# Designing a minibinder for a Chryseobacterium intein

Our target was an intein from Chryseobacterium.

Target sequence: MKKVLLVCSLAVFGFMSSQDIRLKDDHVFIDKNKCMKYTSRELTSFNTFYSLNGDKLFYIDVAENKRGETYFKIQFNGFDDIITAQATAMNFRKGFINNMIEEGVLDPKNCQVNLSNIKTFKDRYNKNFEDTETTVIINNTPADTRPRNGVNIRIGN

Starting binder: NPLLDEPTNVDDDGKSGQYLDYYQKLKPDLDAYGDPEIAEVHAQMVAIAKKIKAGTVTEEETQEFFKLKMRLVRLLREQQ

Backbone model:
């Protein structure tokens, strides 16, 4: 009885492997293999990652909203939506790449980005950081279907 | 602004001196603007960069560093 529980715990633990990720010499290394190239613009905090062949893969940008919150903007080449995520510590690039591997967005063996997994990745990491356009619409007739005098309806002034 | 467009590829290990080295080397270029607000923002960034090198920076200080960097960028854009 007790031995079966220990085996199950060890099996689950044995599937969790950590990746060795380093950013050095304009390259990302995963398990000591060159995986990607990158450029950084330190003042603007704009980080772009490329395949070894020079194809753009994604960028990480640092932004601030009107509330003074600092956050990351990420966009993958081939995925239309921008992902906005909580800004983290100075190892944020390594942490982000690790999250991509864990979620199956980056294959650590061949360093290819799997576009089909990016939607799930976004759903997990995205938080609403961007400023909301003020759309003051129409919460002032909640449960009351009052007829507006129909003759006064204007569209598009 | 040539300072904003220059690639600076910094290691992501958190303990390298590369942030401190970069911001210390900027001082002559930033001082050339003669703007005391630029100088103050830069001095605060150097102070945090020293903590980055020492491995004592907090998440709050990292967020402050990014805010200072964005303020510096706004100030530089206002010069040109």

Every structure and binding effect here was inferred by computation, not observed in an experiment.

## The binder's third helix and its surroundings

The first candidate changed the binder with D12K, Y22H, R74Y and L76R. All told, it was predicted to bind far more weakly than the start. No reliable pose emerged, so we had only the old contacts to reason from. Tyrosine could not keep binder R74's salt bridge to target E64, and D12K may have put a positive charge beside target K94.

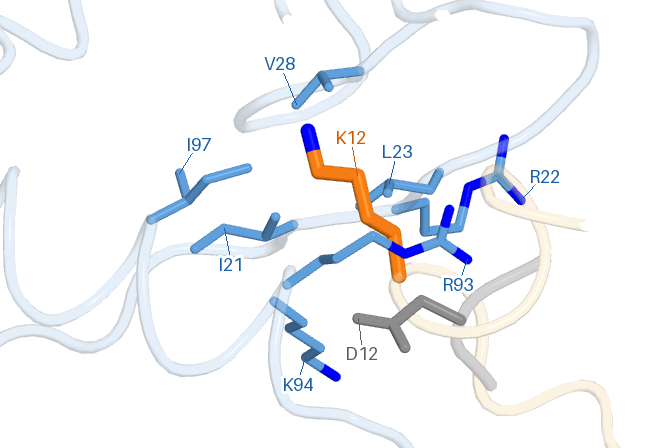
D12K is overlaid near target L23, R93 and K94, with the old side chain gray, the new one orange and target residues blue. Each close-up shows one of several predicted models, with close polar atoms joined by dashes; the text goes by what most predictions agree on, which may be fewer bonds.

Next came D13A, I52V, F66S and V73I. Relative to the parent, meaning our best design so far, predicted binding was much worse. Again the binder could not be placed reliably. Its F66 had rested against target V62, T70 and F92, and a small, polar serine plausibly left that largely nonpolar patch uncovered.

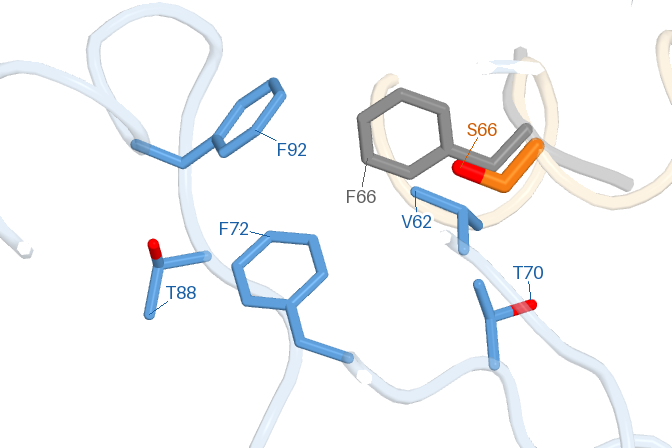
F66S is overlaid among target V62, T70, F72 and F92.

L3Y with V73M on the target: a predicted impairment. The longer methionine kept valine's contact with target L43 and reached E42, while the tyrosine found no lasting partner. Binder T8 lost its hydrogen bond to the target's E42 backbone, so the extra reach may have disturbed neighbouring contacts.

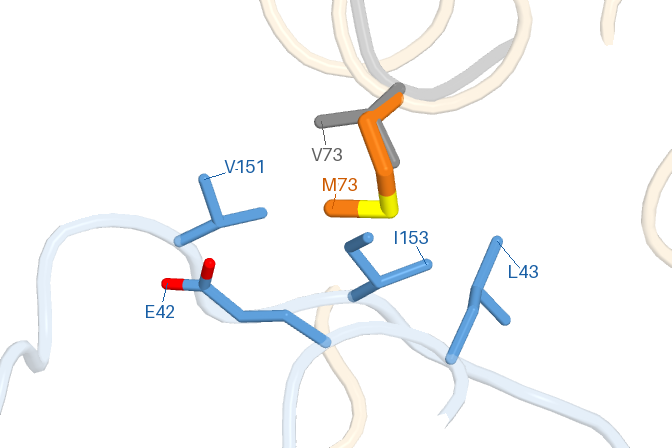
V73M appears beside target E42 and L43.

Then we had L4Y, P7Q, Q63T and F66S. Altogether, this candidate was expected to bind far more weakly, and it gave no dependable pose. Binder P7 and Q63 had only grazed the target, making the likelier causes the lost F66 ring or the replacement of L4, which had leaned on target L43 and T44.

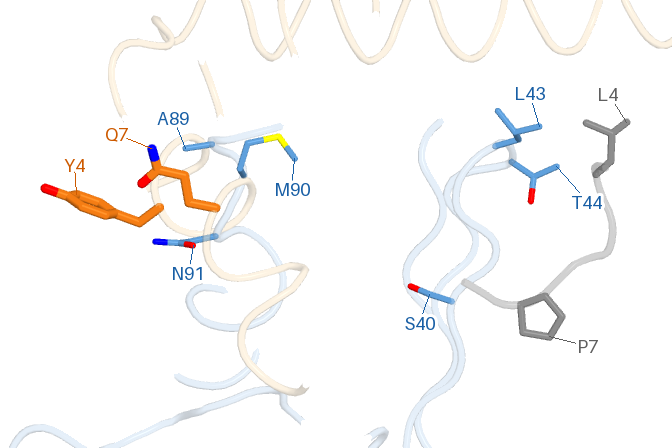
L4Y and P7Q are overlaid near target S40, L43 and T44.

The next candidate paired K67R with V73W. Relative to the parent, it was predicted to bind better. In the third helix, tryptophan lay against target T44 where valine had met L43, and arginine gave up lysine's hydrogen bond to the target's G68 backbone. Binder N9 also gained backbone hydrogen bonds to target Y38 and S40. The broad ring may have helped seat the binder, though neither change was tested alone. Both were carried forward.

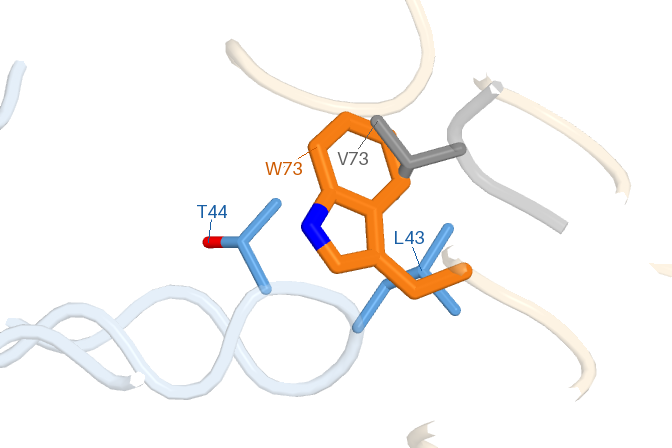
V73W appears with target L43 and T44.

F66L with R74K on the target: a large predicted impairment. Yet lysine kept the salt bridge to target E64, and leucine met target V62, T70 and F72, whereas this parent's F66 only brushed T88. The cost may have come from a shift of the whole binder, in which its T8 lost hydrogen bonds to target S40 and E42.

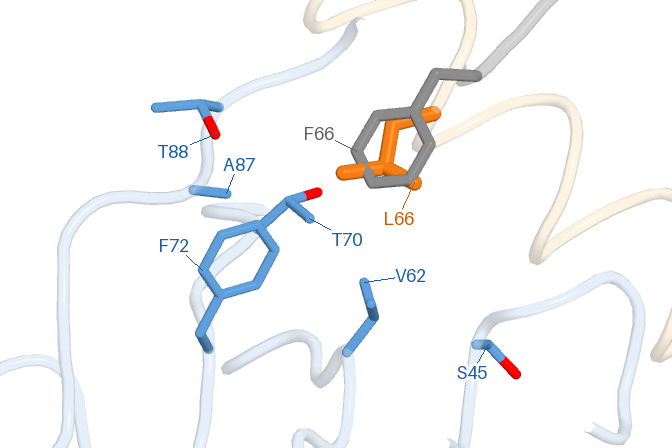
F66L appears among target V62, T70 and F72.

## The binder's N-terminal loop and the neighbouring helices

Now came D12N, S16D, I52H and K69Q. All told, this candidate was predicted to bind more strongly. In the binder's loop, N12 kept the backbone pairing with target L23 and exchanged a salt bridge to R22 for a hydrogen bond to N91. Binder D16 made no lasting contact, while H52, in the second helix, settled against target M90, which isoleucine had only skimmed.

Binder Q69 gave up lysine's salt bridge to target E42 and hydrogen-bonded to T44, S45 and the L43 backbone. An amide both donates and accepts hydrogen bonds, which may have suited that stretch. The pose also moved, pairing binder L4's backbone with target E42, so no single change could take the credit. All four passed into the new parent.

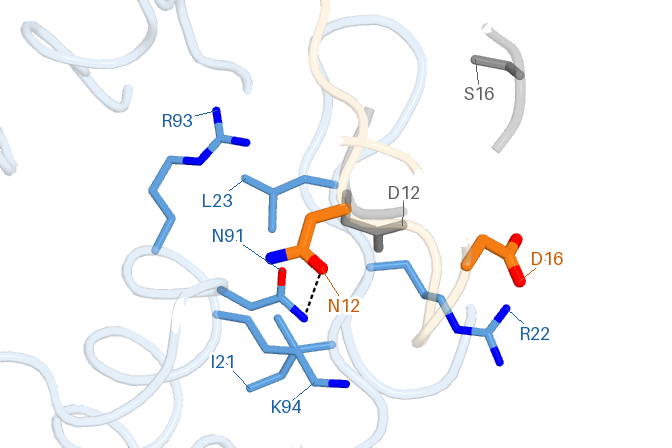
D12N and S16D appear with target R22, L23 and N91.

D11L, D13Q, Y22G and G55E followed. Relative to the parent, modelled binding was worse. Leucine removed a negative charge near target D25 but moved from K24 to L43 and T44, and binder N12 lost its backbone pairing with target L23. That loop rearrangement may have outweighed the charge relief, and glycine may have loosened the first helix.

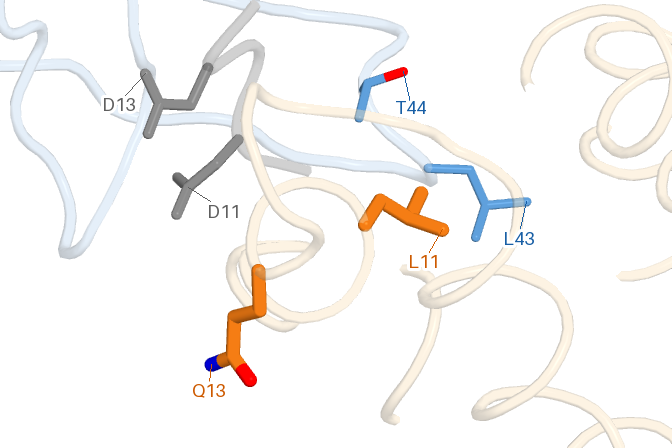
D11L and D13Q appear with target L43 and T44.

D13F, G55E, F66H and Q69W on the target: a severe predicted impairment, without a trustworthy pose. Binder F66 had nestled among target T70, F72, A87, M90 and F92, probably a poor home for the more polar histidine. Bulky tryptophan was also unlikely to reproduce Q69's hydrogen bonds.

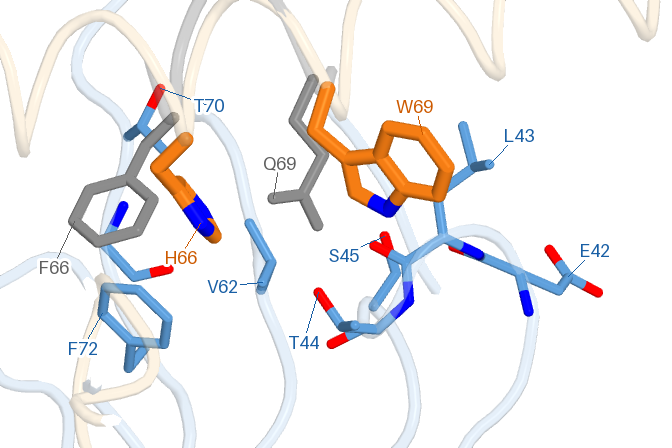
Q69W and F66H are overlaid near target L43, T44, S45, T70 and F72.

Then came L4G and Q18H. Taken together, they were predicted to weaken binding greatly. Glycine lost leucine's packing against target E42 and L43, along with the backbone pairing, and histidine lost glutamine's hydrogen bond to target N91. The pose shifted, and binder T8 came unpaired from target S40. Leucine's side chain may have been holding the loop's backbone in place.

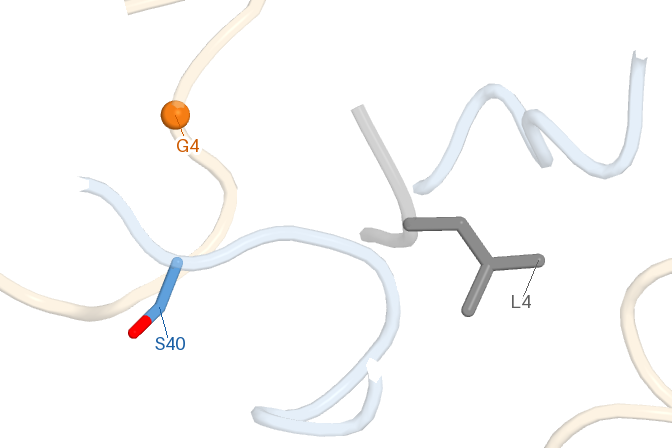
L4G appears near target S40.

The next candidate carried D11K, N12A, D13N and F66Y. Compared with the parent, it was expected to bind worse. Tyrosine kept phenylalanine's neighbours and added hydrogen bonds to the target backbone at A89 and M90. But the pose moved and all three changed loop residues lost touch with the target, giving up K24, L23 and N91. Those losses may have outweighed anything the hydroxyl offered.

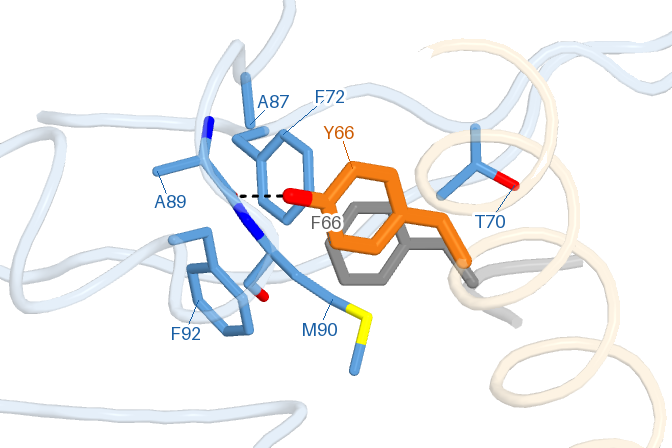
F66Y appears among target F72, A89, M90 and F92.

T8W, N12H, G14E and F65I on the target: a large computed impairment. Binder positions 8 and 12 kept their backbone pairings, histidine gained partners, and isoleucine still touched target M90. Tryptophan, however, lost threonine's packing and hydrogen bonds at target L43 and T44, suggesting that a small hydroxyl-bearing side chain fitted better there.

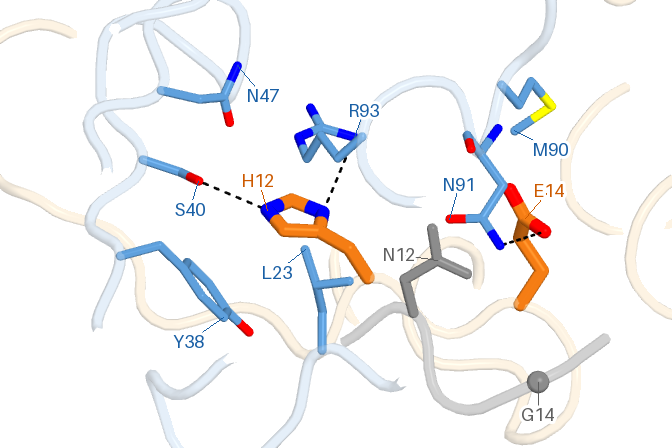
N12H and G14E appear with target L23, Y38, S40 and R93.

Next were D11P, Y23E, L26K and V57E. All told, this candidate was predicted to bind far more weakly. Binder K26 gained a salt bridge to target D26, but proline lost aspartate's contact with target K24, and in the shifted pose binder L4 left target E42 and L43. Proline may have distorted the loop, or the new charges may have unsettled the binder's fold.

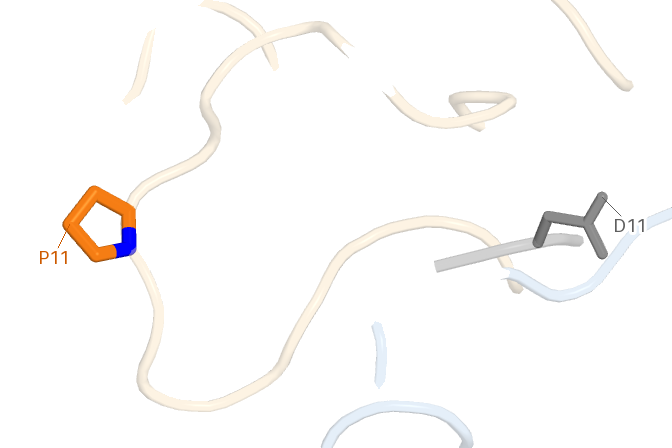
D11P appears with no target residue close enough to draw.

D13E, K15L, E59H and F65I came next. Relative to the parent, predicted binding was much worse. Binder E13 gained a salt bridge to target K24 and I65 still met M90, although binder Q18 lost its hydrogen bond to target N91. The contacts did not explain so large a drop. Both candidates containing F65I fared badly, hinting that the ring mattered, but that change was never isolated.

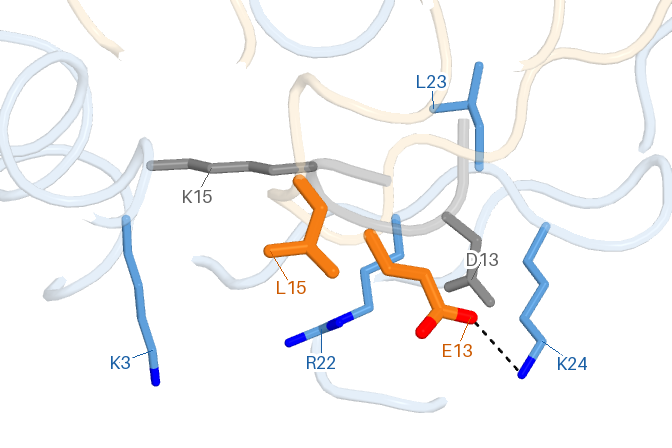
D13E and K15L appear near target R22, L23 and K24.

## The target's surface from Q86 to F92

Y19Q with Q63I on the target: a predicted wash, so the parent stayed. Binder Q19 reproduced tyrosine's packing against target M90 and its hydrogen bond to that backbone. Isoleucine gave up hydrogen bonds to target Q86 and A87, suggesting that these were dispensable or offset elsewhere.

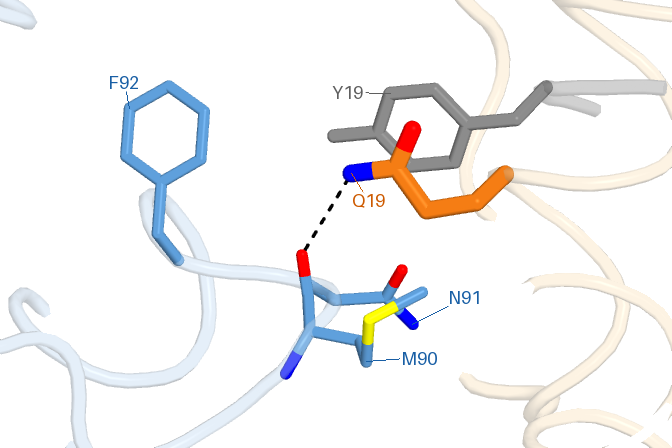
Y19Q appears beside target M90, N91 and F92.

Then we had F66W and R74F. Altogether, this candidate was expected to bind far more weakly. Tryptophan stayed against target F72, M90 and F92 and reached V62 and the A89 backbone, but left T70 and A87. Binder F74 lost the salt bridge to target E64. Either an oversized ring or the missing charge could have been responsible.

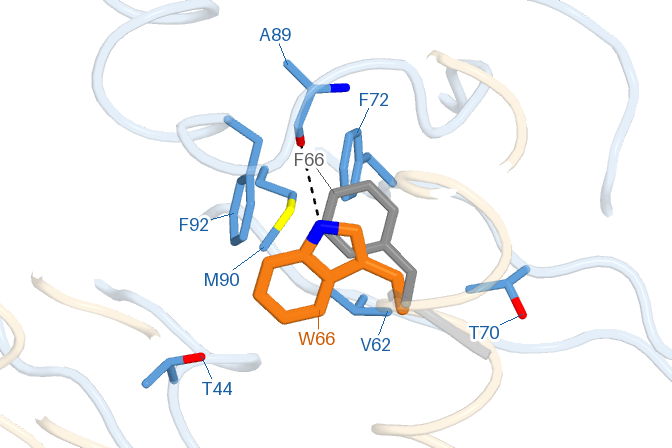
F66W appears among target V62, F72, A89, M90 and F92.

E59W came with R74A. Relative to the parent, computed binding was worse. Tryptophan spread over target Q86, A87 and T88, where glutamate had hardly made contact. That apparently did not repay the loss of the salt bridge to target E64 and of binder L4's hold on target E42 and L43.

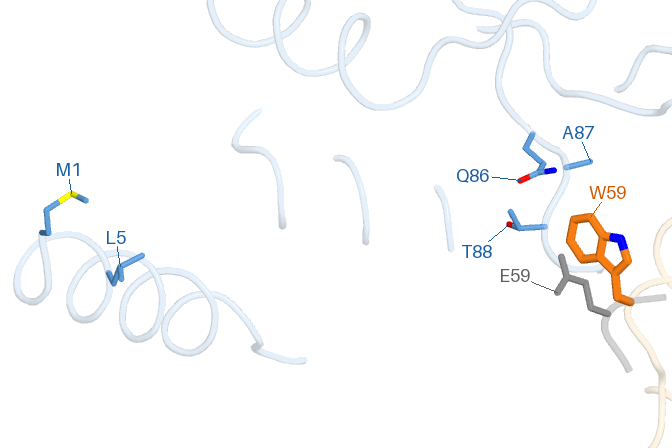
E59W appears beside target Q86, A87 and T88.

## The whole interface

The best design carried D12N, S16D, I52H, K67R, K69Q and V73W. It was predicted to bind far better than the start, with a confidently modelled interface.

Final binder: NPLLDEPTNVDNDGKDGQYLDYYQKLKPDLDAYGDPEIAEVHAQMVAIAKKHKAGTVTEEETQEFFRLQMRLWRLLREQQ

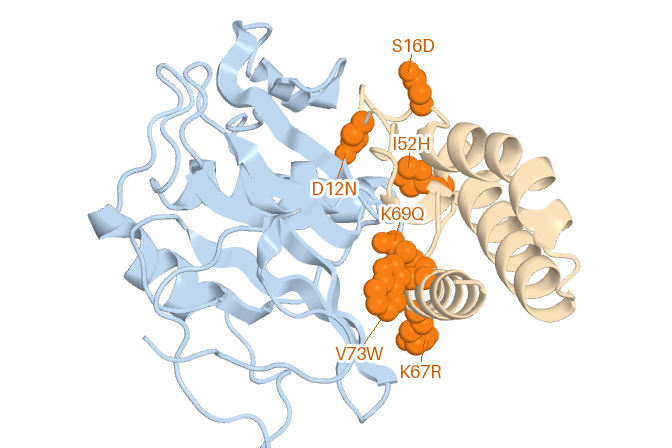
The whole complex shows the target in pale blue and the binder in pale orange, with side chains that differ from the start as orange spheres.

So what did this target want? The predictions favored a binder loop pairing its backbone with target E42, S40 and L23, through a hydrophobic L4, a small polar T8 and a neutral amide at N12. They favored surrounding target M90 with binder Y19, I48, H52, T62 and F65, with glutamine apparently tolerated at 19.

On the third helix, they favored phenylalanine at 66 against target F72 and F92, an amide at 69 for target L43 through S45, tryptophan at 73 against target E42, R148 and N149, and arginine at 74 opposite target E64.

Because changes always came in groups, these preferences remained inferences. Still, every candidate that replaced binder F66 or R74 was predicted to bind worse, even with similar side chains. The predictions favored leaving those two alone, and avoiding new contacts that came at the expense of the loop's backbone pairing.